# Editing an antibody against a LexA repressor DNA-binding domain-containing protein

The target, a LexA repressor DNA-binding domain-containing protein from Chitinophagaceae: MLGQEWLARFYETIAEDPRISVTHISVYLAIVYEVSRTGHDGAVDVDRQNIMRLAKVNSPTTYNRSLHALRVFGYIEYVPSPGRGKSIVRLRKM

The starting antibody Fv, numbered sequentially along each chain: VH: QVQLVQSGAEVRKPGASTKVSCKASGYTFTSYFMHWVRQAPGQGLEWMGIINPKYGATTYAQKLQGRVTMTRDTSTSTVYMELSSLRSEDTAVYYCARSENDPRRKKFYIDYWGQGTLVTVSS VL: QSVLTQPSSVSGTPGQRVTISCSGSSSNIEAVGANWYQQLPGTAPKLLIYGNNKRASGVPDRFSGSKSGTSASLAISGLQSEDEADYYCAAWDYDLDVAVFGGGTKLTVL

Structure prediction before any mutation:
Amino acid sequence: MLGQEWLARFYETIAEDPRISVTHISVYLAIVYEVSRTGHDGAVDVDRQNIMRLAKVNSPTTYNRSLHALRVFGYIEYVPSPGRGKSIVRLRKM
Amino acid sequence: QVQLVQSGAEVRKPGASTKVSCKASGYTFTSYFMHWVRQAPGQGLEWMGIINPKYGATTYAQKLQGRVTMTRDTSTSTVYMELSSLRSEDTAVYYCARSENDPRRKKFYIDYWGQGTLVTVSS
Amino acid sequence: QSVLTQPSSVSGTPGQRVTISCSGSSSNIEAVGANWYQQLPGTAPKLLIYGNNKRASGVPDRFSGSKSGTSASLAISGLQSEDEADYYCAAWDYDLDVAVFGGGTKLTVL
């Protein structure tokens, strides 16, 4: 799923978006890693603690704010999950 | 020509809710973010939040989190802002305002404002 | 307290040049840039300057903007009585994930 072409498009996009900081990139790339590991259709069941650990984000407040900003700016979407307390996050095409 | 037309002035009691509408015309509704910004009498501008009308995704100013809800109806090109548990300090003129959401156009600013809606909270 | 800091008021006489400062940070003005809004009494704000130094359509060239590091400045040359208004600087802040406004500057034309 993830190749050199995807990586190039990602960095071309965020390089032109000054609203995206290192924290947003770290959270996004942690999600990308989990998507690549599971092999699904660009969706991952989000374990908040695991994504925070991968992203090196220690604050739940910072994590939630970054996630919501990524959603508003169109980098990810929330997909309702059948499990209570979980959400499926999908990467949006760039 | 771009227009943002807001609903009329409201008077509410403390503890009630208010819902202000903003109807957009003259542009592709889902291609622009919509912000809400309020201004208490004699005070400056206070950002309340932003909605991406394409996806309905929102983020809100932290001090308003839990009291504000922004929604949209793409079929009518209308954005709504609902503020609950009103207090007297919520008396303000409420503005909708748009900004472009395409990073490649490098236009990360509010370019058009609605006319404003006065919401008065009094006993 | 506003995230962006502006003087509360400035004044000038017709024909003078006045400047309005706006102090921000690396996560807002420096990274994203500054915009300026004019608010005439009883009206909605209106875009004046975007991208630090670009004038919105219909804005006279006597209005100019600049940025240096974390600070922005609005200059008004050839001051006219109709310039009497409130002026706000604004930017997006990537650490707070919000739009931020200065506290506003009331310009009085004497």

Every structure and outcome here is a computed prediction, untested by experiment.

## Heavy-chain Phe33 to Leu

What does a smaller hydrophobic residue do in CDR-H1? Predicted affinity rises. Phe33 lies against the target's Val72 and Phe73, while Leu keeps only Val72. Heavy-chain Asn101, perhaps given more room, now touches Phe73 and hydrogen-bonds to its backbone and to the target's Arg19. This candidate becomes the parent sequence.

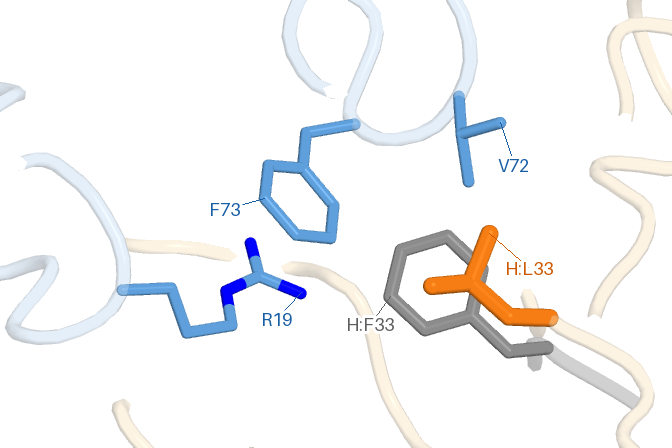
Heavy-chain Phe33 to Leu near target Arg19, Val72 and Phe73, with the old side chain gray, the new one orange and target residues blue. These views use one predicted model apiece and draw its polar contacts as dashes; some don't hold up in repeat predictions, and the text doesn't count them.

## Heavy-chain Ile50 to Trp, Asn52 to Ile, Tyr55 to Met and Asn101 to Leu

How do these hydrophobic replacements fare in CDR-H2 and CDR-H3? The candidate comes out far behind in the prediction, with no reliable binding arrangement. In the parent, Ile50 touches the target's Val72 and Tyr55 its Gly74. Asn52 and Asn101 hydrogen-bond to the target's backbone, which Ile and Leu side chains cannot do, though no single edit can be blamed.

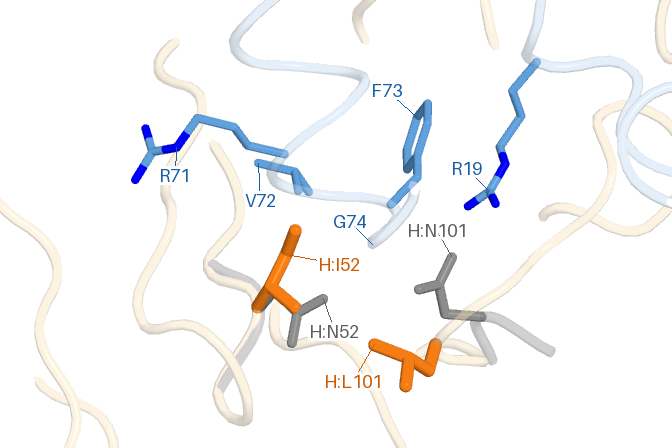
Heavy-chain Asn52 to Ile and Asn101 to Leu, overlaid on the parent's pose near target Arg19, Val72 and Phe73.

## Light-chain Asp97 to Tyr

What if a ring replaces this CDR-L3 acid? The modelled interaction gets much weaker. Asp97 hydrogen-bonds to the target's His24 and forms a salt bridge with its Arg65. Tyr touches both and bonds to target Ser66 instead, while light-chain Asp95 loses its backbone bond to Arg65. A small acid seems to suit this site better.

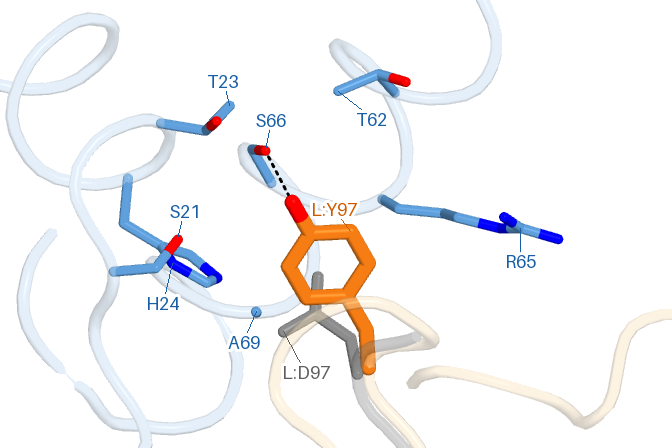
Light-chain Asp97 to Tyr near target His24, Arg65 and Ser66.

## Heavy-chain Tyr55 to Arg, Thr58 to Phe and Phe108 to Glu; light-chain Tyr94 to Ser

What follows from redistributing rings and charges across CDR-H2, CDR-H3 and CDR-L3? Predicted affinity falls sharply. Arg55 gains a salt bridge with the target's Glu77, and position 58 stays peripheral. However, Glu108 gives up Phe's packing on target Asp17, Pro18 and Arg19, Ser94 no longer reaches target Ser21, and heavy-chain Lys106 loses its salt bridge to target Glu16. These losses probably outweigh the gain.

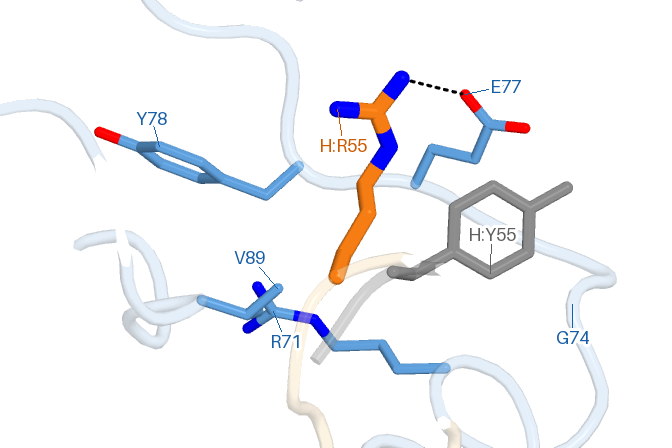
Heavy-chain Tyr55 to Arg near target Gly74 and Glu77.

## Heavy-chain Leu33 to Ile, Asn52 to Trp and Phe108 to Ile; light-chain Tyr94 to Phe

How does the interface take edits in all the heavy-chain CDRs and CDR-L3? The prediction puts this candidate far behind and finds no dependable pose. Trp may crowd the spot where Asn52 bonds to the target's Val72 backbone, but the other edits also disturb packing, around target Val72 and Arg19.

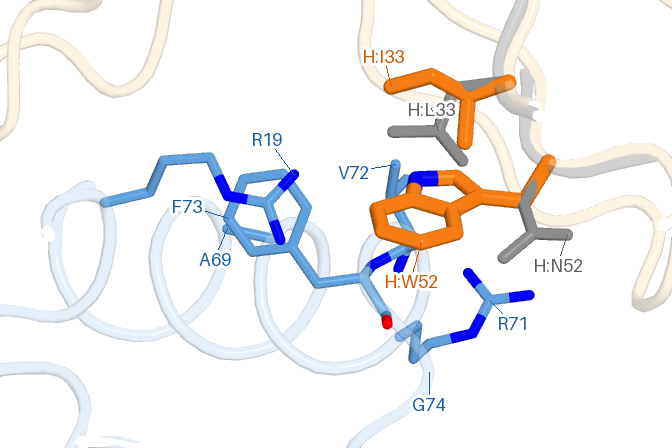
Heavy-chain Asn52 to Trp and Leu33 to Ile, overlaid on the parent's pose near target Val72 and Phe73.

## Heavy-chain Tyr55 to Thr; light-chain Asp97 to Ile

What do branched side chains do in CDR-H2 and CDR-L3? The modelled interaction weakens. Thr55 loses Tyr's contact with the target's Gly74. Ile97 rests against target His24, Arg65 and Ala69 but cannot reproduce Asp's polar bonds. Heavy-chain Gln62 gains a bond to Arg65, while heavy-chain Lys54 approaches target Arg92, a possible repulsion.

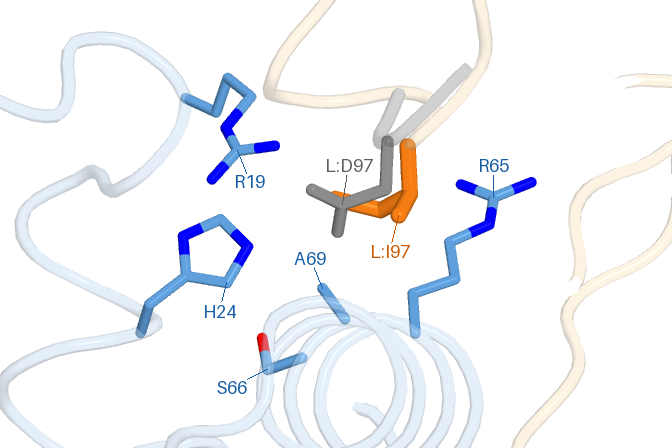
Light-chain Asp97 to Ile near target His24, Arg65 and Ala69.

## Light-chain Leu96 to Ile

Does side-chain shape matter at this CDR-L3 position? Predicted affinity holds about level. Either isomer only grazes the target's Arg65, and the parent keeps Leu.

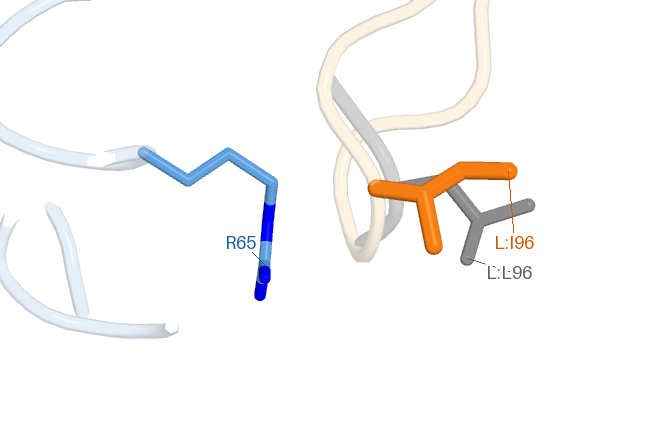
Light-chain Leu96 to Ile near target Arg65.

## Light-chain Asp95 to Leu and Asp97 to Asn

What happens when these CDR-L3 acids become neutral? The candidate comes out behind in the prediction. Asn97 preserves the hydrogen bond to the target's His24 but not the salt bridge to its Arg65, and Leu95 loses the backbone bond to that arginine. Negative charge probably helps here, although the edits are not separated.

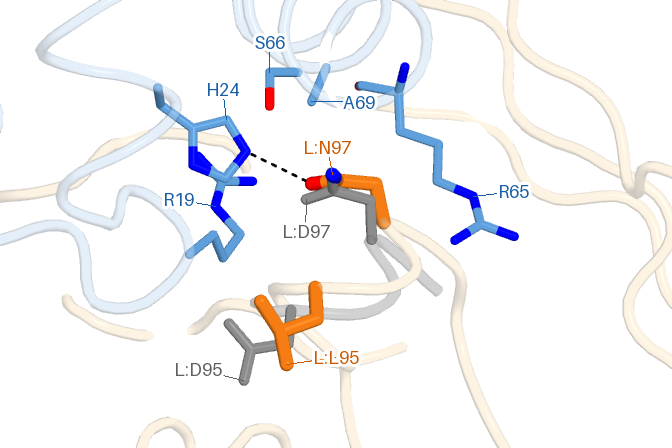
Light-chain Asp97 to Asn and Asp95 to Leu near target His24 and Arg65.

## Light-chain Ala31 to Gly and Tyr94 to Arg

How does trimming CDR-L1 combine with a positive charge in CDR-L3? The modelled interaction gets stronger. Arg94 retains Tyr's packing on the target's Arg19 and Ser21 and adds a hydrogen bond to its Pro18 backbone, while position 31 still only brushes Pro18. The new bond may explain the gain, which comes despite light-chain Asp97 losing its salt bridge in this model. Both edits enter the parent sequence.

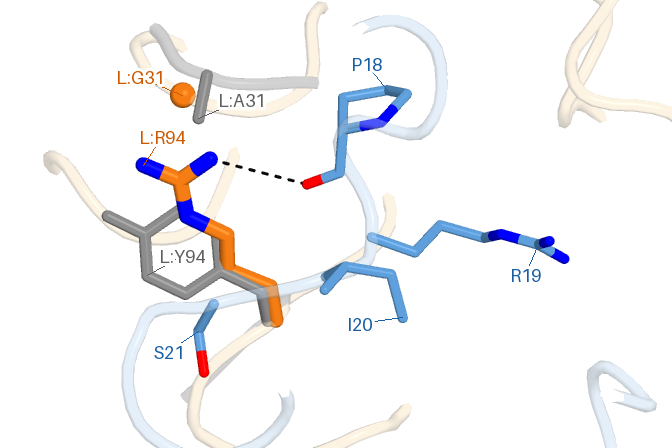
Light-chain Tyr94 to Arg and Ala31 to Gly near target Pro18, Arg19 and Ser21.

## Heavy-chain Leu33 to Trp, Tyr55 to Trp and Phe108 to Leu; light-chain Arg94 to Trp

What comes of placing tryptophans in several loops and shrinking a CDR-H3 residue? Predicted affinity drops steeply, and no convincing pose emerges. In the parent, Tyr55 bonds to the target's Arg92, Arg94 bonds to its Pro18, and Leu33 and Phe108 supply packing. Crowding is plausible, but the cause remains unresolved.

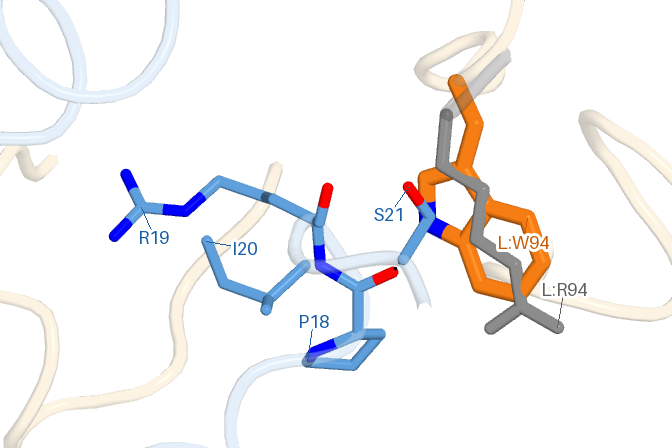
Light-chain Arg94 to Trp near target Pro18, Arg19 and Ser21.

## Heavy-chain Asn101 to Asp, Asp102 to Gly and Pro103 to Arg; light-chain Val98 to Ala

What does rewriting this CDR-H3 stretch do, alongside a CDR-L3 trim? The candidate comes out ahead in the prediction. Asp101 trades Asn's hydrogen bonds for a salt bridge with the target's Arg19. The Gly102 backbone also bonds to Arg19, where Asp102 had no lasting contact.

Pro103 lay against target Thr13, Glu16 and Asp17. Arg103 instead rests on target Tyr75 and bonds to the backbones of Gly74 and Lys93. Heavy-chain Leu33 and Phe108 gain contact with target Phe73, though Phe108 leaves Asp17 and Pro18. Position 98 stays out of contact. The loop appears to fit better as a whole, and all the edits join the parent sequence.

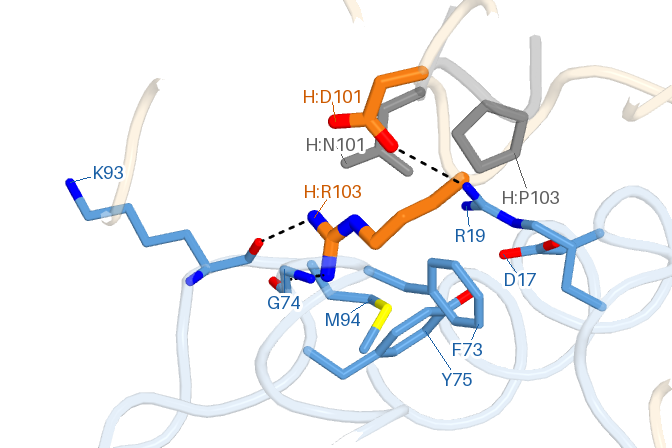
Heavy-chain Pro103 to Arg and Asn101 to Asp near target Arg19, Gly74, Tyr75 and Lys93.

## Heavy-chain Lys106 to Ser and Lys107 to Leu; light-chain Asp97 to Ala and Ala99 to Gln

What if CDR-H3 and CDR-L3 both shed charges? Predicted affinity falls. Ser106 replaces the salt bridge to the target's Glu16 with hydrogen bonds, and Ala97 loses Asp's bonds to target His24 and Arg65. Positions 107 and 99 make little or no contact either way. New hydrogen bonds elsewhere apparently fail to compensate.

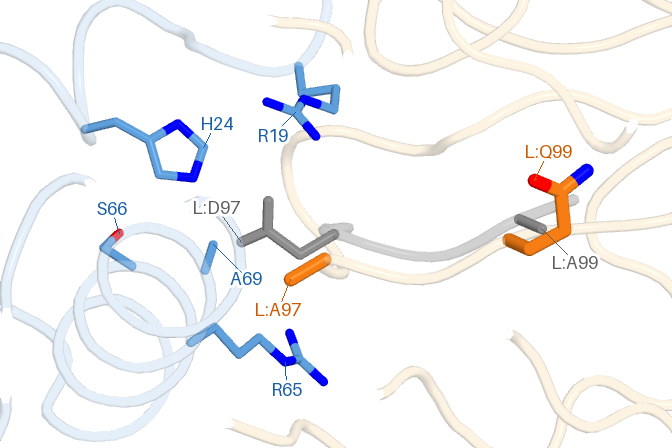
Light-chain Asp97 to Ala and Ala99 to Gln, with target His24, Arg65 and Ala69.

## Heavy-chain Ala57 to Asp

What does an acid do here in CDR-H2? The modelled interaction is essentially unchanged. Asp keeps Ala's packing on the target's Arg71 and Val72 and adds a salt bridge to Arg71. In the heavy chain, Arg105 gains a backbone bond to target Glu16 while Gly102 loses its bond to target Arg19. The cost of stripping water from the charges may offset the bridge. Ala stays.

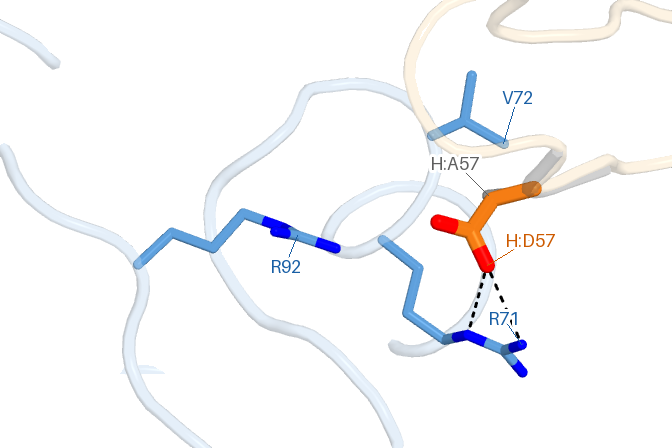
Heavy-chain Ala57 to Asp near target Arg71 and Val72.

## Light-chain Leu96 to Arg

Does charge matter at this CDR-L3 position? The candidate roughly ties with the parent in the prediction. Like Leu and Ile, Arg only skims the target's Arg65, suggesting a tolerant position. Leu is retained.

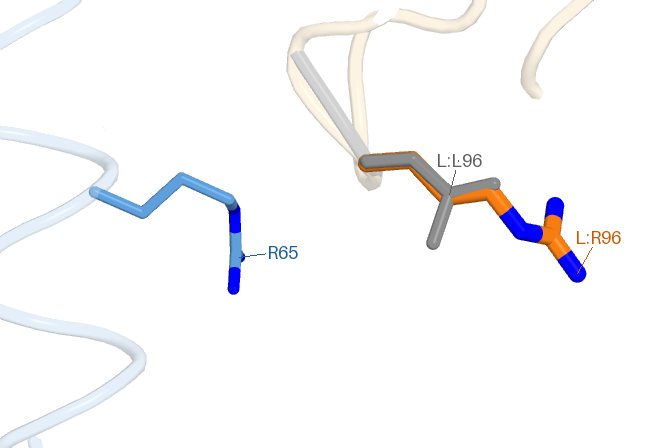
Light-chain Leu96 to Arg near target Arg65.

## Heavy-chain Arg103 to Val; light-chain Val32 to Tyr, Arg94 to Tyr and Leu96 to Asp

How does replacing these arginines play out, together with other CDR-L1 and CDR-L3 edits? The modelled interaction becomes far weaker. Val103 and Tyr94 lose the arginines' bonds to the target backbone, and heavy-chain Asp101 and Gly102 lose their hold on target Arg19. Tyr32 still touches target Pro18, and Asp96 remains marginal. The lost polar network is the likely cause.

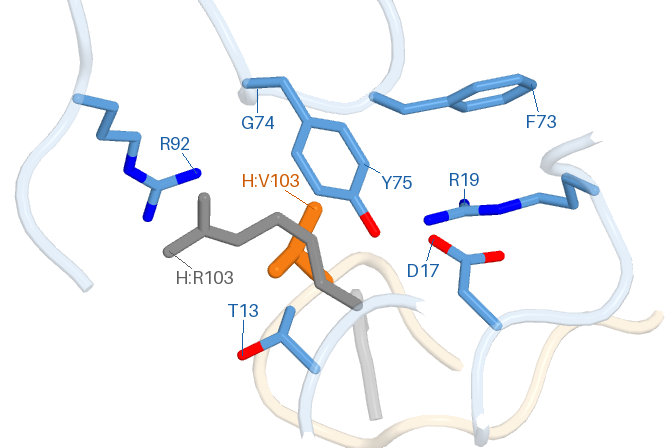
Heavy-chain Arg103 to Val near target Arg19, Gly74 and Tyr75.

## Heavy-chain Leu33 to Asp

What if this CDR-H1 position turns acidic? Predicted affinity falls a long way. Asp gains a salt bridge with the target's Arg19 but gives up Leu's packing on its Phe73. Heavy-chain Phe108 also leaves Phe73, and Gly102 loses its Arg19 bond. A charge probably disrupts this hydrophobic patch.

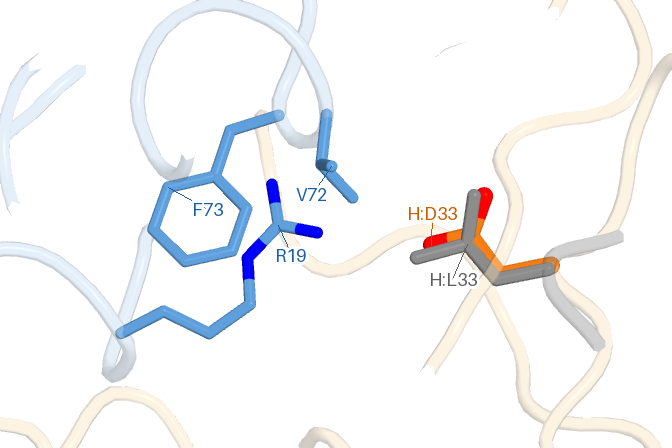
Heavy-chain Leu33 to Asp near target Arg19 and Phe73.

## What the predictions favor

The best design comes out far ahead of the start, with a confidently modelled interface. It carries heavy-chain Leu33, Asp101, Gly102 and Arg103, and light-chain Gly31, Arg94 and Ala98.

Its sequence: VH: QVQLVQSGAEVRKPGASTKVSCKASGYTFTSYLMHWVRQAPGQGLEWMGIINPKYGATTYAQKLQGRVTMTRDTSTSTVYMELSSLRSEDTAVYYCARSEDGRRRKKFYIDYWGQGTLVTVSS VL: QSVLTQPSSVSGTPGQRVTISCSGSSSNIEGVGANWYQQLPGTAPKLLIYGNNKRASGVPDRFSGSKSGTSASLAISGLQSEDEADYYCAAWDRDLDAAVFGGGTKLTVL

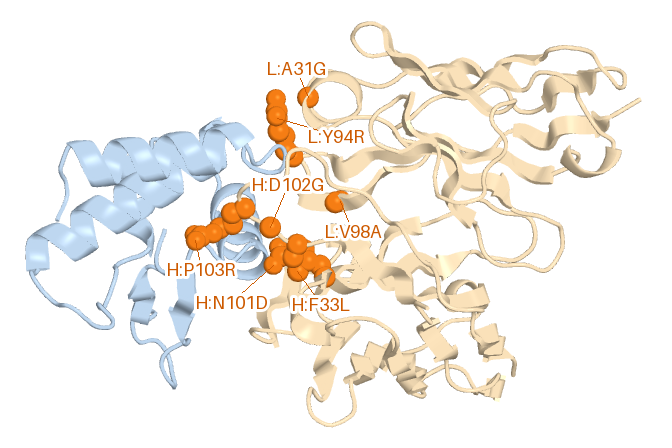
The final complex, with the target pale blue, the binder pale orange and side chains that differ from the start as orange spheres.

The predictions favor hydrophobic cover for the target's Phe73, from heavy-chain Leu33 and Phe108 and light-chain Trp92. Nearby, heavy-chain Asn52 offers a small polar group to the target's Val72 backbone, and Tyr55 lays a ring against its Arg92.

Around the target's Arg19, they favor an acid at heavy-chain 101 followed by glycine. Arginines at heavy-chain 103 and light-chain 94 reach the target's backbone, although these choices all arrive in grouped edits. Heavy-chain Lys106 complements target Glu16, and light-chain Asp95 and Asp97 hold target Arg65. Every candidate replacing Asp97 falls behind in the prediction, whereas light-chain 96 tolerates Ile or Arg.

The predictions argue against an acid at heavy-chain 33, a bulky ring at light-chain 97 and wholesale hydrophobic replacement of hydrogen-bonding residues. A new salt bridge alone does not ensure higher predicted affinity, especially when it costs existing packing.